# Recognizing a GntR family regulator with a minibinder

A phenylalanine on a target helix, with a tyrosine beside it and a glutamate one turn away, gave this site its mix of oily and acidic surface. The target was a GntR family transcriptional regulator from Actinomycetes, and its partner was an 89-residue minibinder. All structures and outcomes described here were computed, and none was measured in an experiment.

Target sequence: MSFLEDGGPIFAQIADELANQIADGTVGEGERVASSNELASFYRVNPATAARSLTVLADEGLVEKRRGVGMFVAQGARERLVLARRRRFAERYVRPLTVEAARLGIGRDELLDLVREELDSAEVTAGPAGGAA

Starting binder: MSFLDKEKLELVIELFLGGVPGTFEEKKEQYLKEVEYLKDQSKPQRKLFLFKFLRLVKKKGITKEQEKSIKEFLEAIKKYFEEEDKKKQ

Predicted structure:
Amino acid sequence: MSFLEDGGPIFAQIADELANQIADGTVGEGERVASSNELASFYRVNPATAARSLTVLADEGLVEKRRGVGMFVAQGARERLVLARRRRFAERYVRPLTVEAARLGIGRDELLDLVREELDSAEVTAGPAGGAA
Amino acid sequence: MSFLDKEKLELVIELFLGGVPGTFEEKKEQYLKEVEYLKDQSKPQRKLFLFKFLRLVKKKGITKEQEKSIKEFLEAIKKYFEEEDKKKQ
Repeated sequence: MSFLEDGGPIFAQIADELANQIADGTVGEGERVASSNELASFYRVNPATAARSLTVLADEGLVEKRRGVGMFVAQGARERLVLARRRRFAERYVRPLTVEAARLGIGRDELLDLVREELDSAEVTAGPAGGAA
Repeated sequence: MSFLDKEKLELVIELFLGGVPGTFEEKKEQYLKEVEYLKDQSKPQRKLFLFKFLRLVKKKGITKEQEKSIKEFLEAIKKYFEEEDKKKQ
């Protein structure tokens, strides 16, 4: 079993997992995130790769360095991240969905029924991920 | 080897999904034994492990009984680490 299963660059996959921890509240605002050495140990990557993942988060304003102490989740980071992801969700998934539906002659009511059927058949995912320590 | 091991993660997942039967109370010490090494790791490292564990078990699908066992496990781990961290003060 691989710790990283997506096909993108390793540092981006690590950054995405860390962002997911922030988005679901696993690592809260003001809490310390794993250091580059701690990430390198966990993911079995070199520290430079792990440091690059933290730089991605810092450039997005999700974490901030506290000199001599480490990297911490920035104030308001979770709200900003969730809002940004909700915007990308519509653009990335919903807009292409409606464009393809139009190409296939799938009208509004039929499209909504298809989505409803998918939601009903997918089963409810397990309880909130935020319950993890 | 390192503080976290792919094999440890797979073992803990197998305990919940693959077939150690019984209630959480019957298996509590076995579960805690497998993760007690995390007491010597930082809080962020503990969170990395637990986050990855939850992600992988949810990807495989879980029943409501398994979900309950996982919640009890997470509470037991939280209490265990709190007690271990107090000994270090």

Each variant was built on the incumbent, the best design up to that point, and compared with it.

## F51R+K58R

Frankly, the F51R+K58R mutant looked like a large step backward in the predictions. On binder helix 3, F51 had rested against target N20, Q21 and T26, and K58 against target A126. The variant could not be placed reliably. Trading a flat ring for a flexible charge may have been the cost, but the two mutations were not separated.

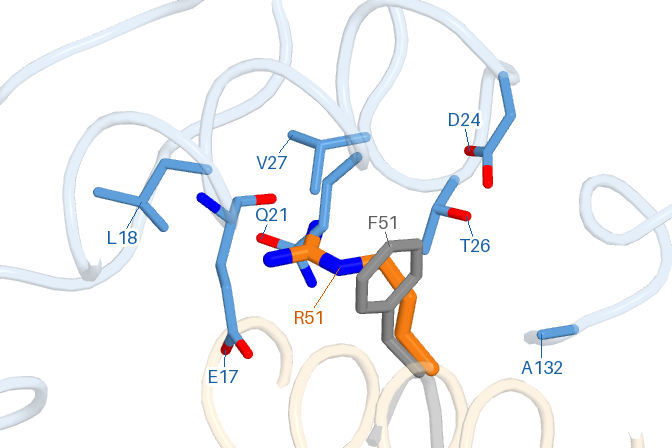
F51R overlaid on the earlier pose near target E17, Q21, D24 and T26, with the old side chain gray, the new one orange and target residues blue. These views use one predicted model apiece and draw its polar contacts as dashes; the text counts only contacts that most of the models share.

## L4F+L74R

Predicted binding, given L4F+L74R, stayed about level. Binder loop residue L4 had touched target F42, whereas the phenylalanine found no lasting partner, suggesting a dispensable contact. Position 74, on binder helix 4, made no steady contact in either form.

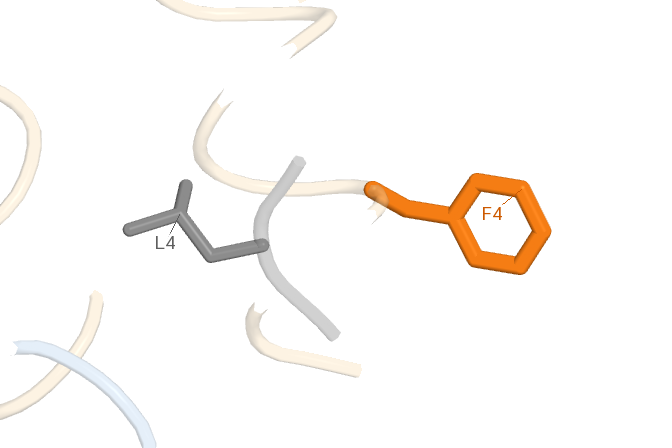
L4F, with the old binder overlaid on the new pose and no target residue close enough to draw.

## S42N

When S42N was introduced, modelled binding declined sharply. Binder S42, in the loop before helix 3, had hydrogen-bonded to target E38. Asparagine can also donate hydrogen bonds, yet it yielded no dependable pose, so serine's small size probably mattered.

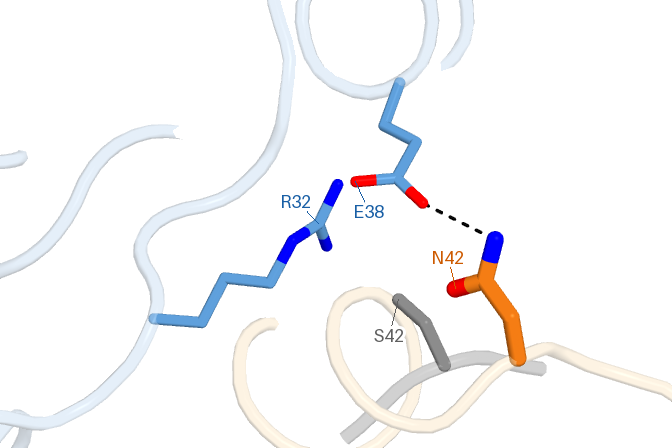
S42N beside target R32 and E38.

## L74Y

With L74Y in place, the binder roughly matched the incumbent in predicted binding. The leucine had no steady target contact, and the tyrosine only grazed target T26, apparently too lightly to help.

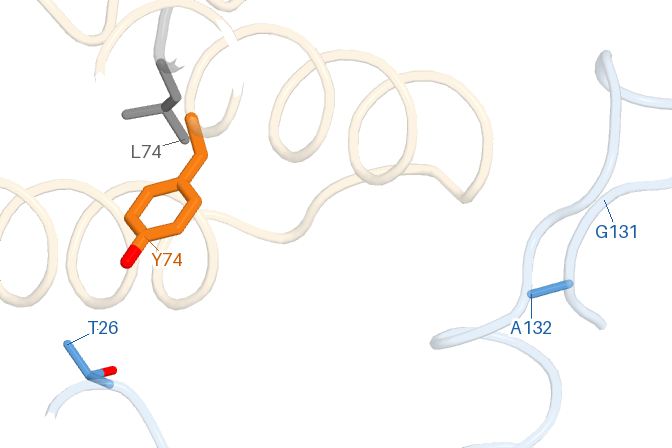
L74Y near target T26, G131 and A132.

## S42H

The S42H variant was expected to bind far less tightly than the incumbent. Replacing the serine that bonded to target E38 again left the pose uncertain. Histidine and asparagine are both polar but larger, which suggested little room at this position.

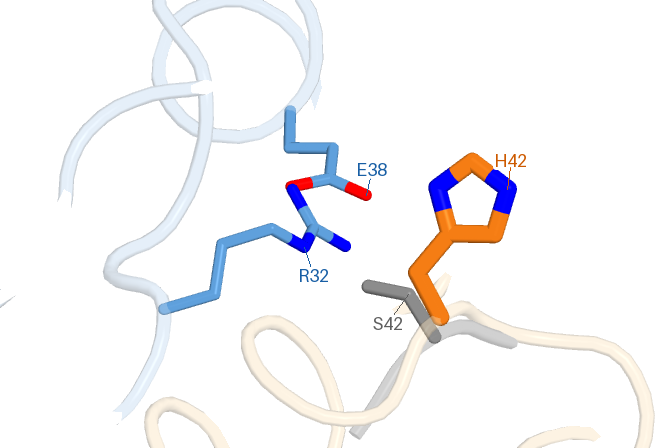
S42H overlaid on the earlier pose beside target R32 and E38.

## L48A

The L48A mutant looked like a major setback in the calculations. L48, on binder helix 3, had nestled against target L39, F42 and Y43. No reliable complex emerged with alanine, whose lone methyl group was presumably too short to cover this hydrophobic patch.

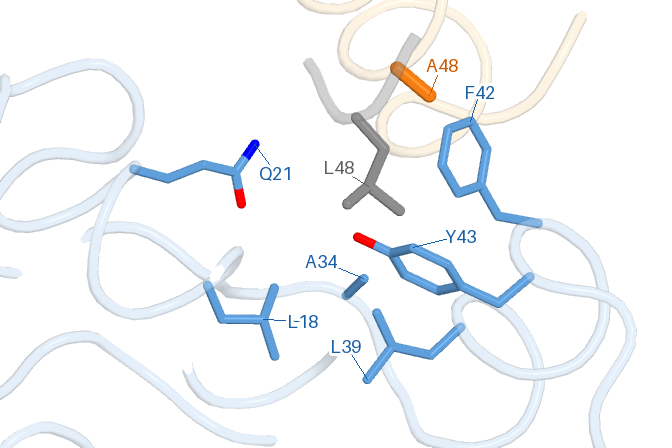
L48A overlaid on the earlier pose among target L18, L39, F42 and Y43.

## P44I+F51Y

Computed binding, given P44I+F51Y, dropped steeply. Binder P44, early in helix 3, had lain against target R32, V33 and A34, and binder F51 against target N20, Q21 and T26. Isoleucine removes proline's compact ring, and tyrosine adds a hydroxyl that needs room. With no trustworthy pose and no single mutants, neither could be blamed alone.

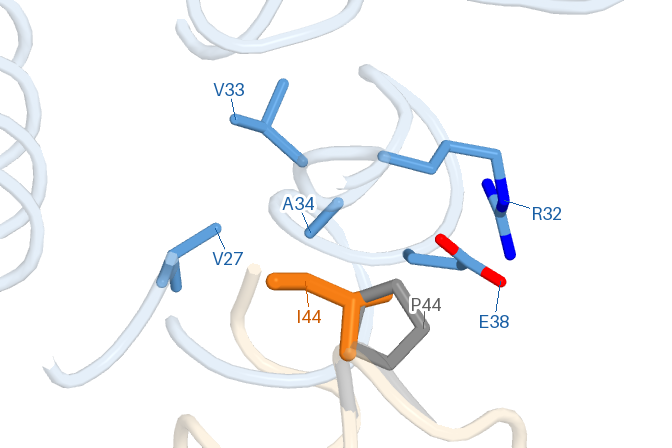
P44I overlaid on the earlier pose near target R32, V33 and A34.

## S2T

When S2T was introduced, predicted binding held steady. Binder S2 had only brushed target S41, and threonine brushed target S41 and R44, so this loop position remained peripheral. The starting design was still the incumbent.

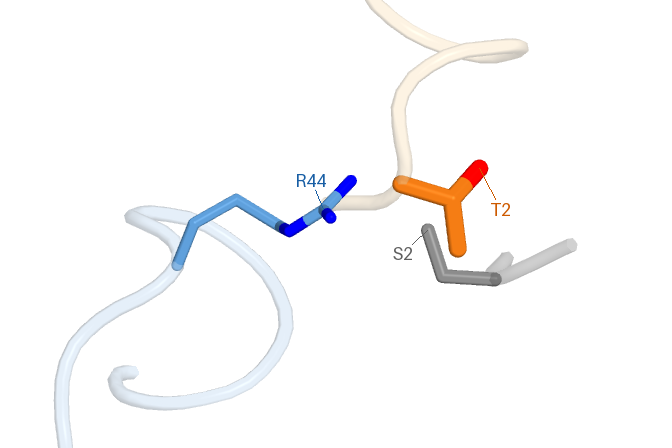
S2T near target R44, with the old binder overlaid on the new pose.

## K52T

With K52T in place, the binder outperformed the incumbent in the predictions, and the mutation was carried forward. K52, on binder helix 3, had contacted target F3 and F42, hydrogen-bonded to the F3 backbone and formed a salt bridge with target E17. Threonine kept only the contacts with the two rings.

The pose shifted: binder D5 replaced L4 against target F42, and binder K47 lost its backbone hydrogen bond to target Q21. A compact side chain may have suited the rings better, although the contacts alone did not explain the gain.

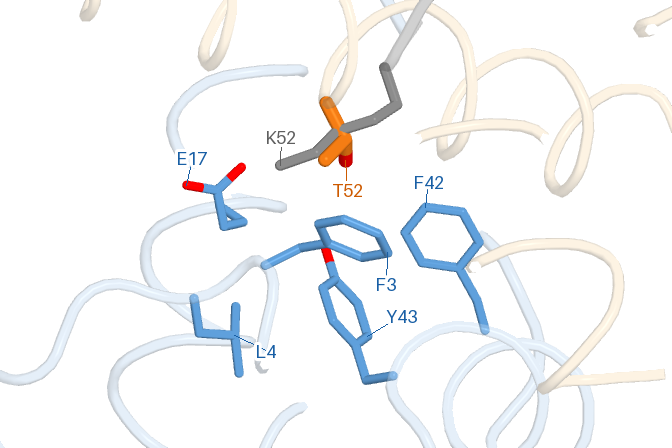
K52T among target F3, E17, F42 and Y43.

## Y31F

The Y31F variant was expected to bind about as well as the incumbent, and it was not kept. Neither ring, on binder helix 2, held a steady target contact. The pose moved, with changes that seemed to cancel: binder Q45 gained a hydrogen bond to the target E38 backbone, for example, while binder K6 left target F3.

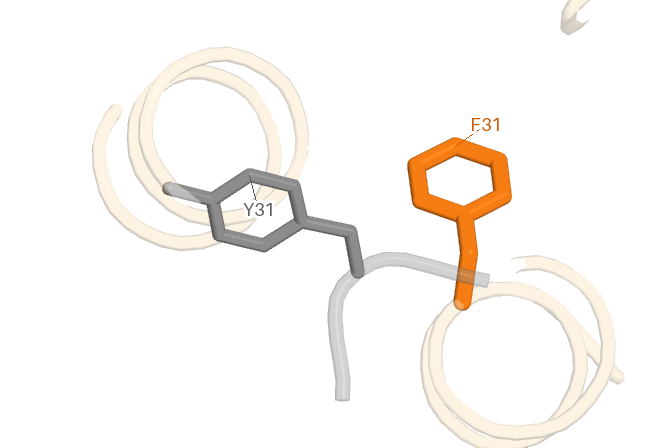
Y31F, with no target residue close enough to draw.

## T52S+E67Y

The T52S+E67Y mutant looked like a step backward in modelled binding. Binder T52 had touched target F3 and F42, but serine reached only F3. On binder helix 4, position 67 swapped a faint contact with target T125 for faint ones with V124 and A126. The binder also shifted, bringing its L56 and K60 onto target M1. Losing threonine's methyl group was a plausible cause, though it was not isolated.

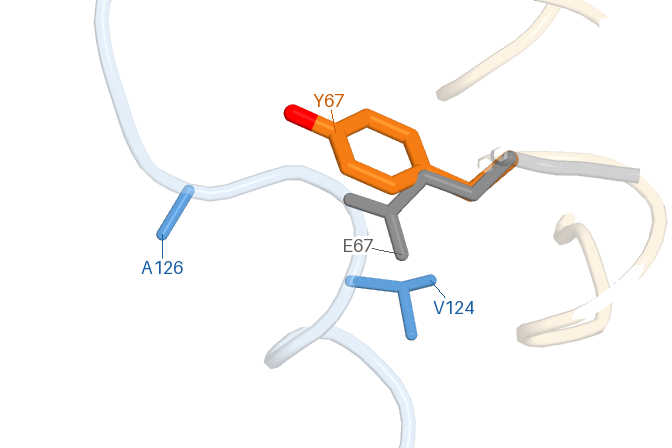
E67Y near target V124 and A126, with the old binder overlaid on the new pose.

## L38V+Q45I

Predicted binding, given L38V+Q45I, rose greatly, and this variant became the incumbent. On binder helix 3, Q45 had leaned only on target E38, whereas isoleucine engaged target A34, E38, L39 and F42. Binder position 38 had no steady contact before or after.

The pose shifted so that binder F16 and E34 met target M1, and binder Y37 hydrogen-bonded to target S41. A branched hydrocarbon probably suited the largely nonpolar patch better than an amide, but the gain could be assigned only to the pair.

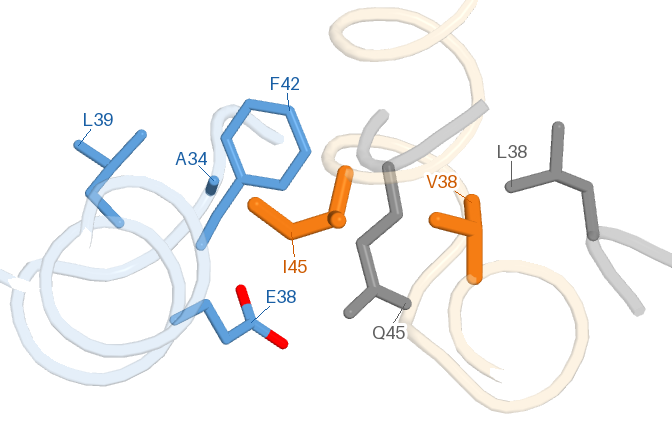
Q45I and L38V with target A34, E38, L39 and F42.

## F51M

When F51M was introduced, computed binding declined severely. Binder F51 had spanned target E17, N20, Q21, D24 and T26, and methionine lost the last two. The pose also moved, undoing the new contacts of binder F16, E34 and Y37. Hydrophobicity alone seemed a poor substitute for the ring's broad face.

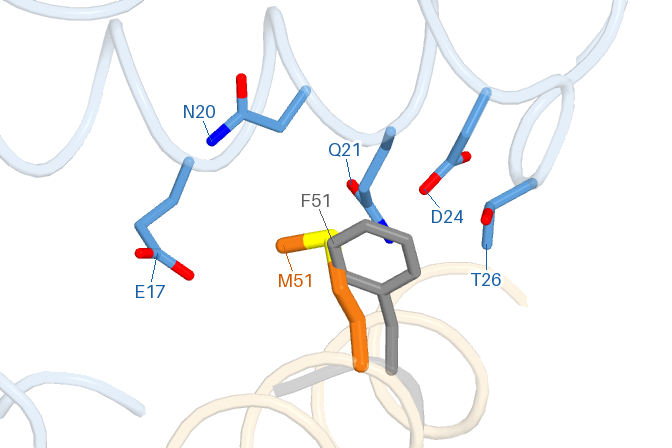
F51M against target E17, N20, Q21, D24 and T26.

## K64E

With K64E in place, the binder was predicted to match the incumbent, which was retained. K64, on binder helix 4, had skimmed target V124 and T125, and glutamate made no lasting contact. Charge apparently mattered little at this edge.

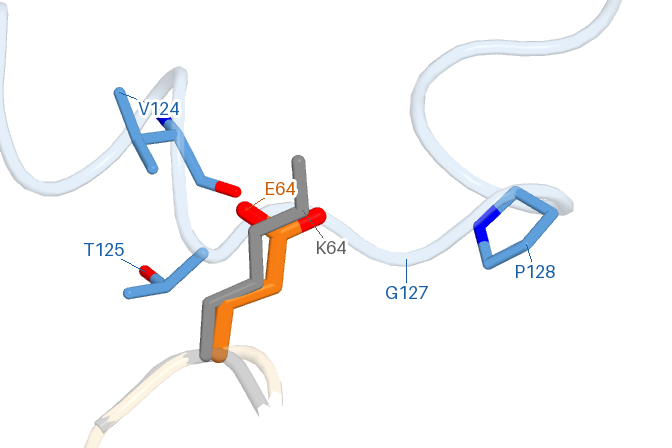
K64E near target V124, T125, G127 and P128.

## F53V+L56K

The F53V+L56K variant was expected to bind more tightly than the incumbent, and it took over. On binder helix 3, L56 had simply rested on target F3. Lysine kept that contact, hydrogen-bonded to the F3 backbone and formed a salt bridge with target E5. Binder position 53 had no steady partner in either form, while elsewhere binder E34 reached target F3 and binder V38 reached target F42. Lysine's nonpolar stem and charged tip offered a likely explanation, although F53V may have contributed.

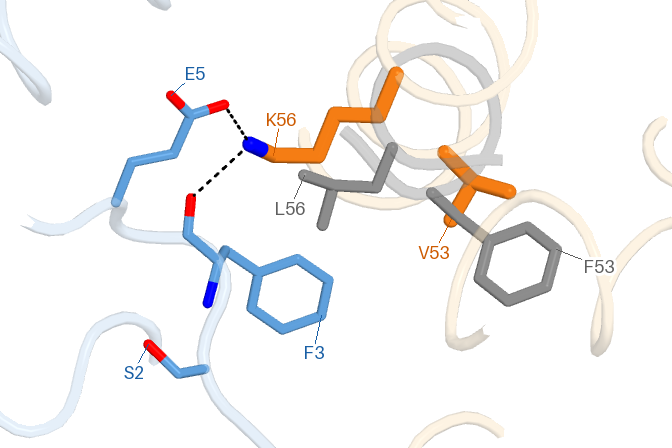
L56K and F53V with target S2, F3 and E5.

## F49N+R55E

Frankly, the F49N+R55E mutant looked like a heavy loss in the predictions. On binder helix 3, F49 had lain against target F3 and F42, while R55 had touched target N20 and formed a salt bridge with target E17. The variant had no convincing pose. Lost aromatic packing, repulsion between glutamates, or both could have been responsible.

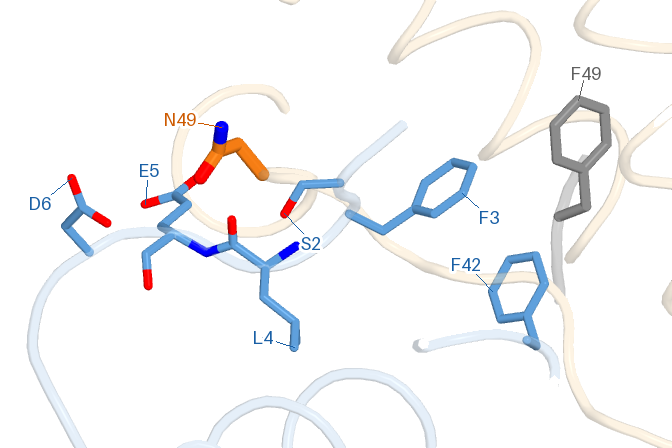
F49N overlaid on the earlier pose near target F3, E5 and F42.

## L38V+Q45I+K52T+F53V+L56K

The best design overall carried these five mutations and was predicted to bind far better than the start.

Final binder: MSFLDKEKLELVIELFLGGVPGTFEEKKEQYLKEVEYVKDQSKPIRKLFLFTVLRKVKKKGITKEQEKSIKEFLEAIKKYFEEEDKKKQ

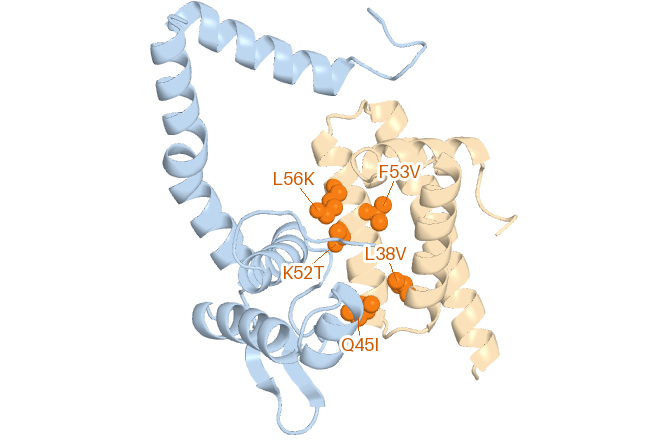
The whole final complex, with the target pale blue, the binder pale orange and side chains that differ from the start as orange spheres.

## What the target wanted

The predictions favored an interface carried by binder helix 3. Its hydrophobic core placed I45, L48 and F49 around target F42, with P44 against the target's R32–A34 loop and the ring of F51 across target N20, Q21, D24 and T26. Beside target F3, binder position 52 did better with compact threonine than with lysine.

Around this core, the favored design answered the target's acids, pairing binder S42 with target E38, and binder K47, R55 and K56 with target E31, E17 and E5, respectively. Changes near the binder's N-terminus and on helix 4 brought no predicted gain. The predictions argued against enlarging binder S42, trimming L48 or replacing F51, and against combining a polar residue at 49 with an acid at 55.